# Mutating a helical minibinder against a DUF559 domain-containing protein

The target was a DUF559 domain-containing protein from Brevibacterium, possibly a single domain of it, and the binder was an 85-residue minibinder.

Target sequence: MAESICAVRFDEYALPGFEPQVEFFDEKGQFIARTDFANKKAKVIVEFDGEGKYHLMGNNPRAEMEKERRREYKLRNLGYAVFRIRWQDLFTADVFLRIRESMNSRLADFR

Starting design: SLRALIEEIKQQIKDYEKEVKRIGKDKRALRRLLKRLVRRGVRIYSKIQNSPESGAEAERLRKKAKGMLMSFIGDAFEEIENRLQ

Predicted complex (target, then binder):
Amino acid sequence: MAESICAVRFDEYALPGFEPQVEFFDEKGQFIARTDFANKKAKVIVEFDGEGKYHLMGNNPRAEMEKERRREYKLRNLGYAVFRIRWQDLFTADVFLRIRESMNSRLADFR
Amino acid sequence: SLRALIEEIKQQIKDYEKEVKRIGKDKRALRRLLKRLVRRGVRIYSKIQNSPESGAEAERLRKKAKGMLMSFIGDAFEEIENRLQ
């Protein structure tokens, strides 16, 4: 649902190359994460961060938030920019313009 | 005004209910409806956000309008995706 809305928004901003449900592994082949969207060429990850997500993860929201921070750190260590989209962000321009700027900068650096 | 935007959202809900019923399971028409809902949702959300009204009543209406819009779009997408399966 939210992912489908996000995909429509990518199309509106001409942001090609995002694939859904991309899995990432560390140097030893250990699973890091499956992300909602990733653009492997531009090294940009987009994650949907819905409020209900934390309620479903368990009894200790702070511990779950710490797991998310460590997961994000590992993804950034792979060279990825990580964008977290809240539900309301899907209806604004700001986050998609920032994603486009990041992609353009990274593609310009990478021939 | 924010009250007028709330009425616009109610009209969008009514229009959606008629259109999705008419479309049924026509997958191409359903995908076009998804795109149209997003575009209209973005437009209305922007109008709510940028409304010049201020004060406690305005902020209450702004929160109500955003909530109504986002809930509507979420429910509509869930319904359409179920039909696309």

The starting design lay against the target with its second and third helices. On helix 2, Lys35 packed against target Val8, Val38 against Ile5, Val8 and Arg9, Val42 against Arg9 and Phe91, and Tyr45 against Phe91 and Thr92. On helix 3, Met70 met target Trp87, Gln88 and Phe91, Ile73 met Phe91, Phe77 covered Ser4 and Ile5, and Glu81 hydrogen-bonded to Ser4.

All structures and effects on binding come from computation, not experiment. Each trial mutated the parent, meaning the best binder so far, and was compared with it.

## Trial 1: V42L

V42L weakened the modelled interaction and was dropped. Val42 had packed against target Arg9 and Phe91, whereas the leucine variant could not be placed reliably. Leucine is equally hydrophobic but reaches farther, which suggests that space here was limited.

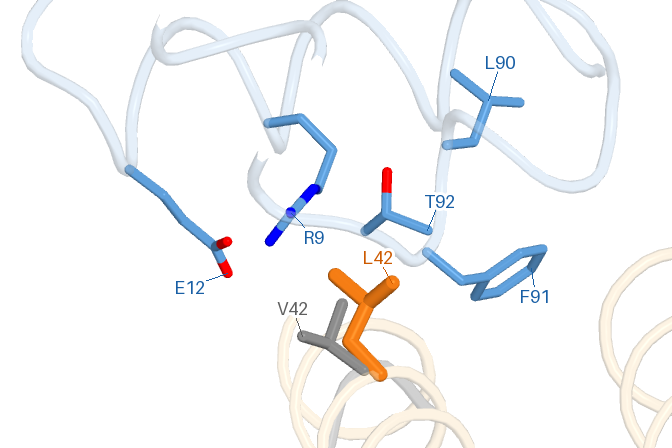
V42L overlaid on the parent's pose near target Arg9 and Phe91, with the old side chain gray, the new one orange and target residues blue. These views use one predicted model apiece and draw its polar contacts as dashes; only those that persist from model to model count as bonds in the text.

## Trial 2: V38H, V42A, Y45E, F77I

Together, V38H, V42A, Y45E and F77I ranked far worse. No dependable pose emerged. All four original residues had packed against the target, along a surface running from its Ser4 to its Thr92. Smaller or more polar replacements probably eroded that packing, but their effects could not be separated.

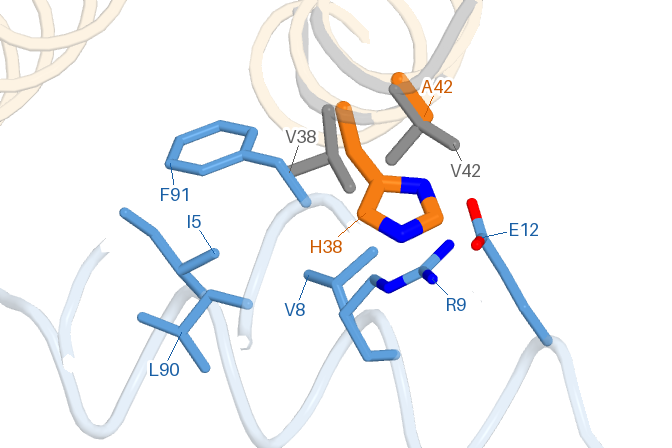
V38H and V42A superimposed on the parent's pose near target Ile5, Val8, Arg9 and Phe91.

## Trial 3: L34K

L34K strengthened the modelled interaction and was carried forward. Leu34, on helix 2, had made no steady target contact, while lysine grazed target Ser4. Binder Phe77 also gained packing against target Val8, and binder Glu81 against Ser4. A flexible, polar side chain may have suited this edge and let its neighbours settle closer.

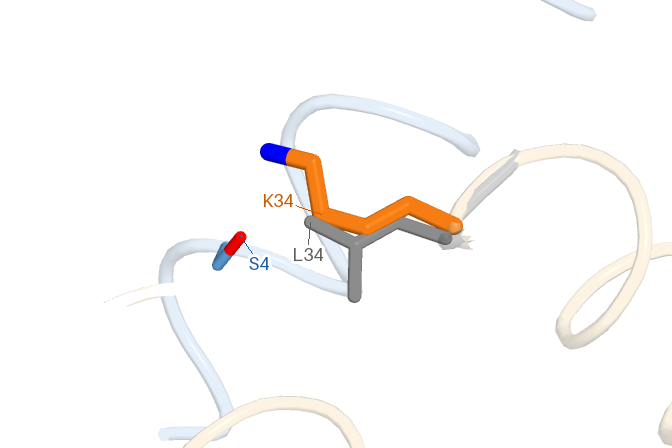
L34K beside target Ser4.

## Trial 4: V42E, M70Q, F77L, E78Q

The variant carrying V42E, M70Q, F77L and E78Q ranked far below the parent. Its placement was uncertain. Glu78 had only brushed target Met1, but the other three residues had provided nonpolar packing. Putting a charge and an amide beside target Phe91 was plausibly costly, although no single mutation could be blamed.

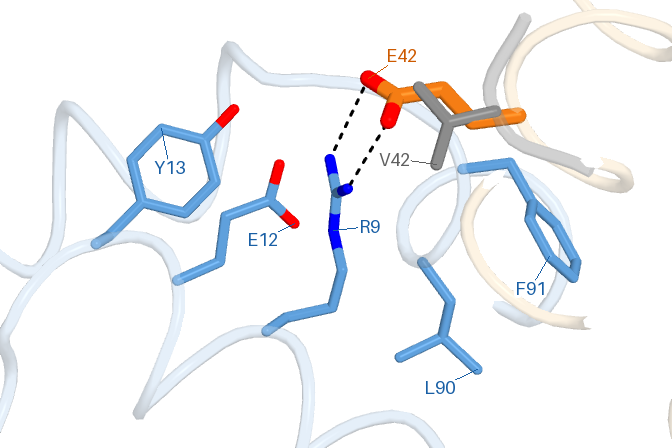
V42E near target Arg9, Glu12 and Phe91.

## Trial 5: V20L, V42T

With V20L and V42T the design ranked better, and both were kept. Position 20, on helix 1, made no steady target contact before or after. Thr42 preserved valine's packing against target Arg9 and Phe91, consistent with their similar branched shapes, while binder Tyr45 lost a contact with target Gln88. These contacts did not explain the gain.

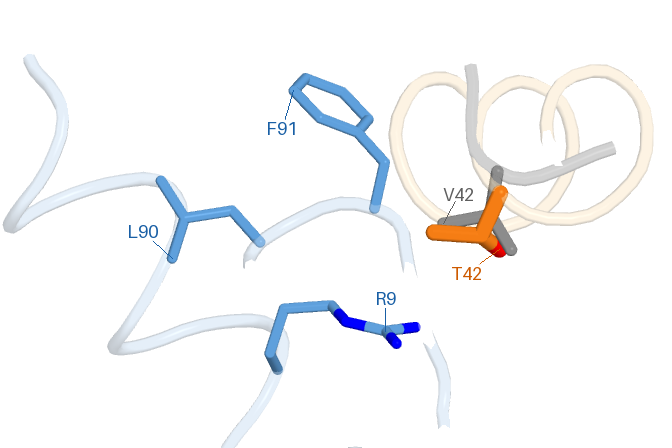
V42T with target Arg9, Leu90 and Phe91.

## Trial 6: T42I, I73Y, G74W, E81V

Combining T42I, I73Y, G74W and E81V made the modelled interaction much weaker. The binder had no well-defined pose. Thr42 and Ile73 had packed on target Phe91, and Gly74 had lain close to target Met1 and Trp87, so enlarging all three may have crowded the interface. Val81 also could not replace glutamate's hydrogen bond to target Ser4.

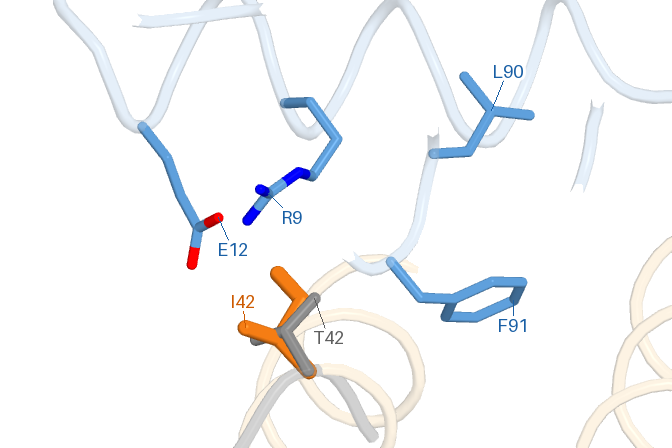
T42I near target Arg9, Leu90 and Phe91.

## Trial 7: T42Q

T42Q alone ranked far worse. Threonine's fit against target Arg9 and Phe91 gave way to an unreliable pose. Since polar threonine had been accepted and nonpolar leucine had not, length and shape seemed to matter more here than polarity alone.

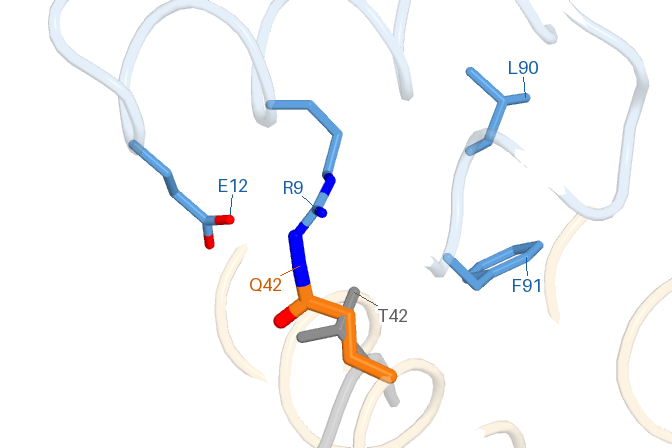
T42Q near target Arg9, Glu12 and Phe91.

## Trial 8: V38T, F77E

A much weaker modelled interaction followed V38T and F77E. The complex could not be predicted with confidence. Val38 had packed against target Val8 and Arg9, and Phe77 against Ser4, Ile5 and Val8. Both replacements brought polar groups to a largely hydrophobic patch, where a carboxylate would be especially costly to bury.

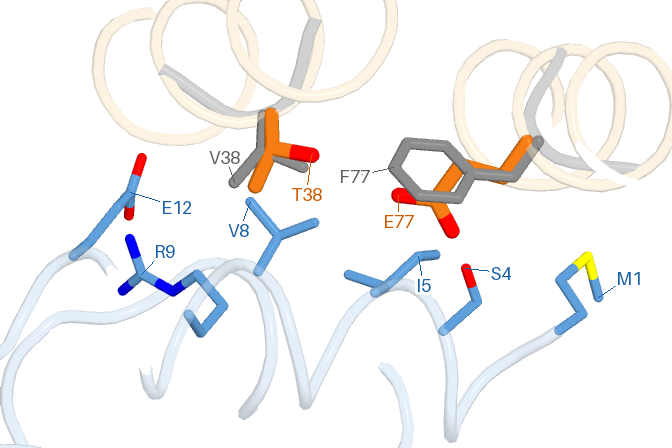
F77E and V38T laid onto the parent's pose near target Ser4, Ile5, Val8 and Arg9.

## Trial 9: R39A, D75W, F77I, E81N

R39A, D75W, F77I and E81N left the ranking about the same and were not adopted. Ala39, like arginine, grazed target Glu12, and Trp75 newly brushed target Met1. Ile77 retained only the contact with target Ile5, which binder Val38 now also reached. Asn81 kept the hydrogen bond to target Ser4. Preserving nonpolar contact and that bond apparently sufficed, though gains and losses may have cancelled.

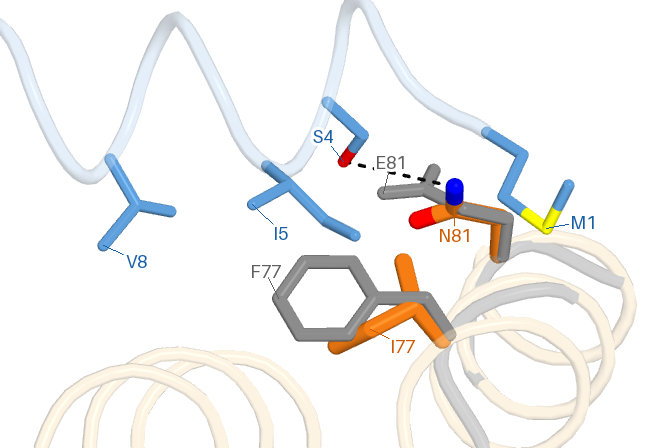
F77I and E81N with target Met1, Ser4, Ile5 and Val8.

## Trial 10: R39T

The design ranked worse with R39T. Thr39, on helix 2, formed a hydrogen bond to target Glu12, which arginine had only skimmed, so an added bond did not ensure a gain. Lost charge attraction or threonine's lower helix propensity may have contributed. Alanine had also removed the charge without a net loss, but alongside other mutations.

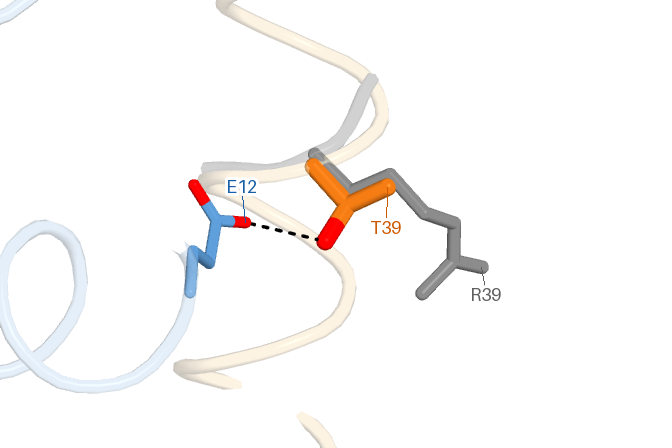
R39T beside target Glu12.

## Trial 11: F77M

F77M made little difference to the modelled interaction, and the parent stayed. Methionine still packed against target Ser4 and Ile5 but lost Val8, while binder Val38 gained contact with Ile5. Position 77 appeared to need nonpolar bulk more than an aromatic ring.

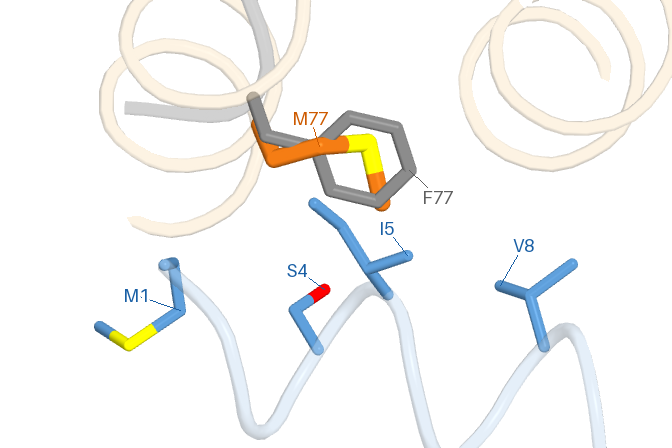
F77M with target Ser4, Ile5 and Val8.

## Trial 12: E81D

E81D ranked better and became the new parent. Aspartate kept the hydrogen bond to target Ser4 without glutamate's additional packing there. The shorter side chain may have positioned its carboxylate more favorably, with less flexibility to give up.

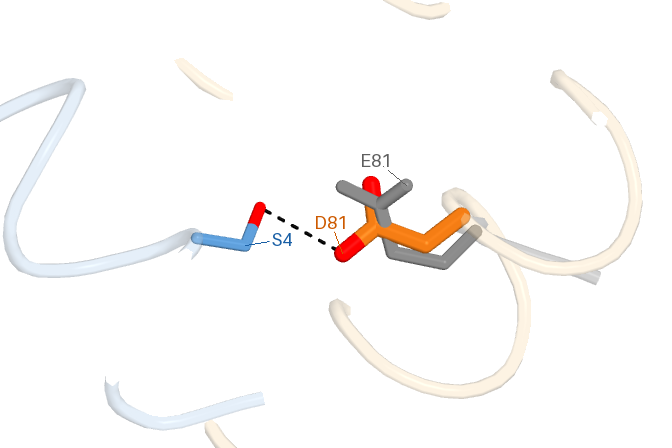
E81D beside target Ser4.

## Trial 13: Y45D, D81L

Y45D with D81L greatly weakened the modelled interaction. No trustworthy pose remained. Aspartate lacked the ring that Tyr45 had laid against target Phe91 and Thr92, and leucine could not hydrogen-bond to target Ser4. Either loss, at opposite ends of the interface, could have been responsible.

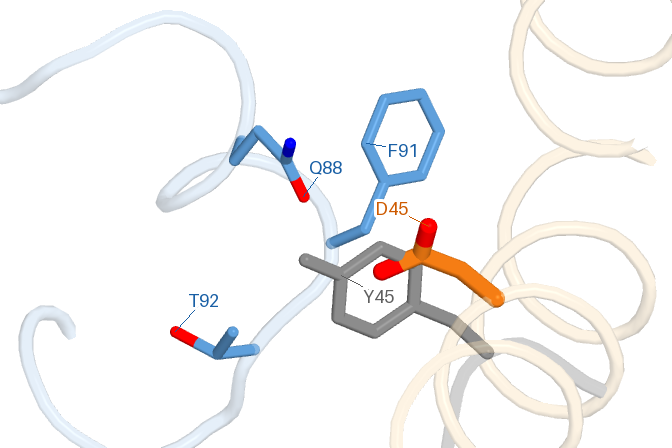
Y45D near target Gln88, Phe91 and Thr92.

## Trial 14: E19D, V38M, K64Q, L69V

E19D, V38M, K64Q and L69V together gave a stronger modelled interaction, and all were retained. Positions 19 and 64 still made no steady target contact. Met38 extended valine's packing on target Val8 and Arg9 to include Ile5 and Phe91. Val69 reached Phe91, unlike the leucine before it, and binder Ile73 gained target Ile5. Fuller hydrophobic packing was a likely cause, though no mutation was tested alone.

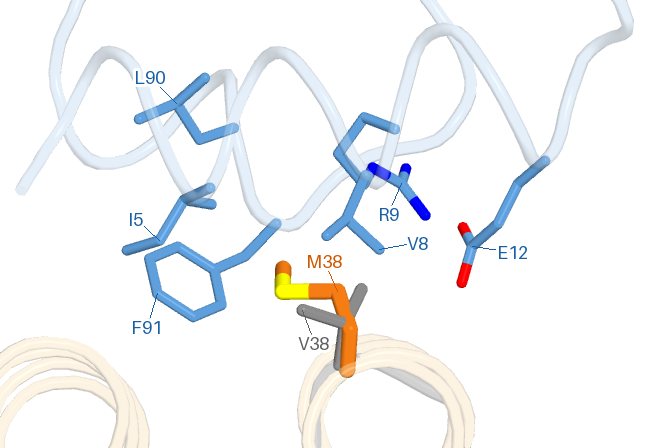
V38M with target Ile5, Val8, Arg9 and Phe91.

## Trial 15: I73N

I73N ranked far worse than the parent. Isoleucine had bridged target Ile5 and Phe91, whereas asparagine touched only Phe91. Besides losing packing, the mutation probably left an amide in a hydrophobic site without hydrogen-bonding partners.

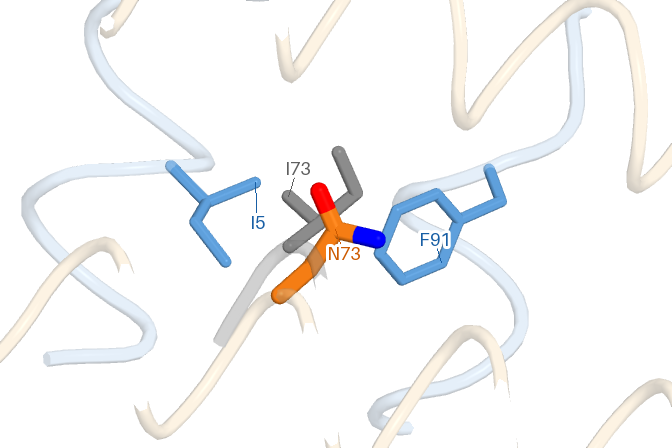
I73N with target Ile5 and Phe91.

## Trial 16: K35D, D81F

The modelled interaction became far weaker with K35D and D81F. The binder's position was poorly determined. Lys35 had lightly touched target Val8, Asp11 and Glu12, and the latter two might repel an aspartate. Phe81 meanwhile removed the group that bonded to target Ser4. The two effects were not separated.

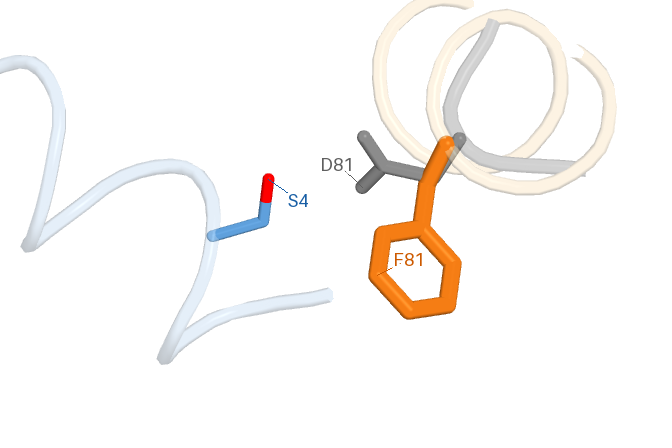
D81F overlaid on the parent's pose beside target Ser4.

## Trial 17: D81E

Restoring glutamate through D81E ranked worse, so aspartate stayed. Glu81 kept the hydrogen bond to target Ser4 and packed against it again. The result mirrored trial 12 in a different parent, supporting a preference for the shorter acid despite its lesser contact.

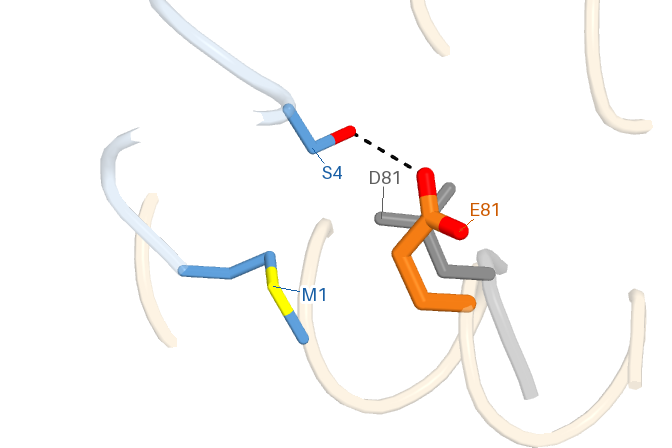
D81E with target Met1 and Ser4.

## Trial 18: K34R

K34R left the modelled interaction essentially unchanged and was not kept. In this parent Lys34 hydrogen-bonded to target Ser4, which arginine only grazed. That bond therefore seemed dispensable when another long, basic residue took its place.

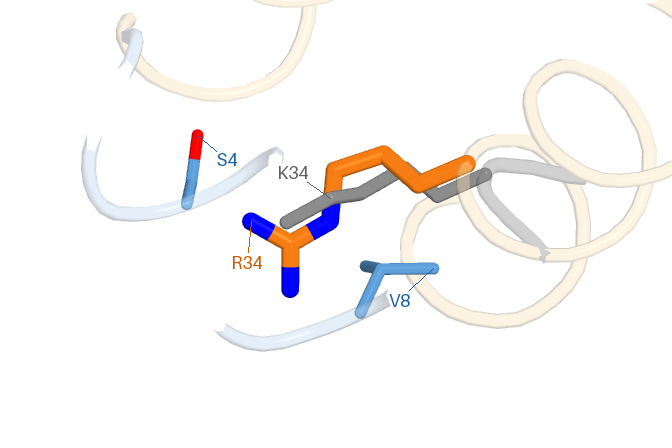
K34R with target Ser4 and Val8.

## The final design and what the target favors

The best design came from trial 14 and carried E19D, V20L, L34K, V38M, V42T, K64Q, L69V and E81D. It ranked far better than the start, and its interface was predicted with confidence.

Final design: SLRALIEEIKQQIKDYEKDLKRIGKDKRALRRLKKRLMRRGTRIYSKIQNSPESGAEAERLRKQAKGMVMSFIGDAFEEIDNRLQ

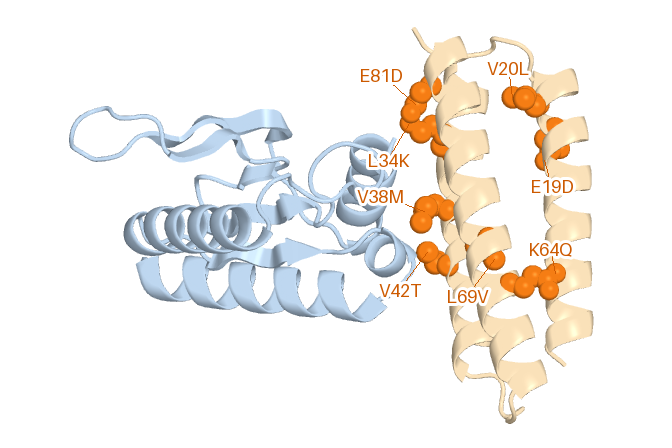
The final complex, with the target pale blue, the binder pale orange and side chains that differ from the start as orange spheres.

The predictions favored a hydrophobic centre covering target Ile5, Val8 and Phe91. Binder Met38 and Ile73 spanned Ile5 and Phe91, with Tyr45, Val69 and Met70 also surrounding Phe91. Position 77 suited a sizeable nonpolar residue, either phenylalanine or methionine. Position 42, against target Arg9 and Phe91, suited small, branched threonine or valine. At target Ser4, the predictions preferred a short hydrogen-bonding aspartate at binder position 81 and lysine or arginine at 34.

They disfavored longer side chains at binder position 42, asparagine at 73 and threonine at 39. Less certainly, because these changes came only in combinations, they argued against acids at 35, 45 or 77, bulk at 74 and hydrophobic residues at 81.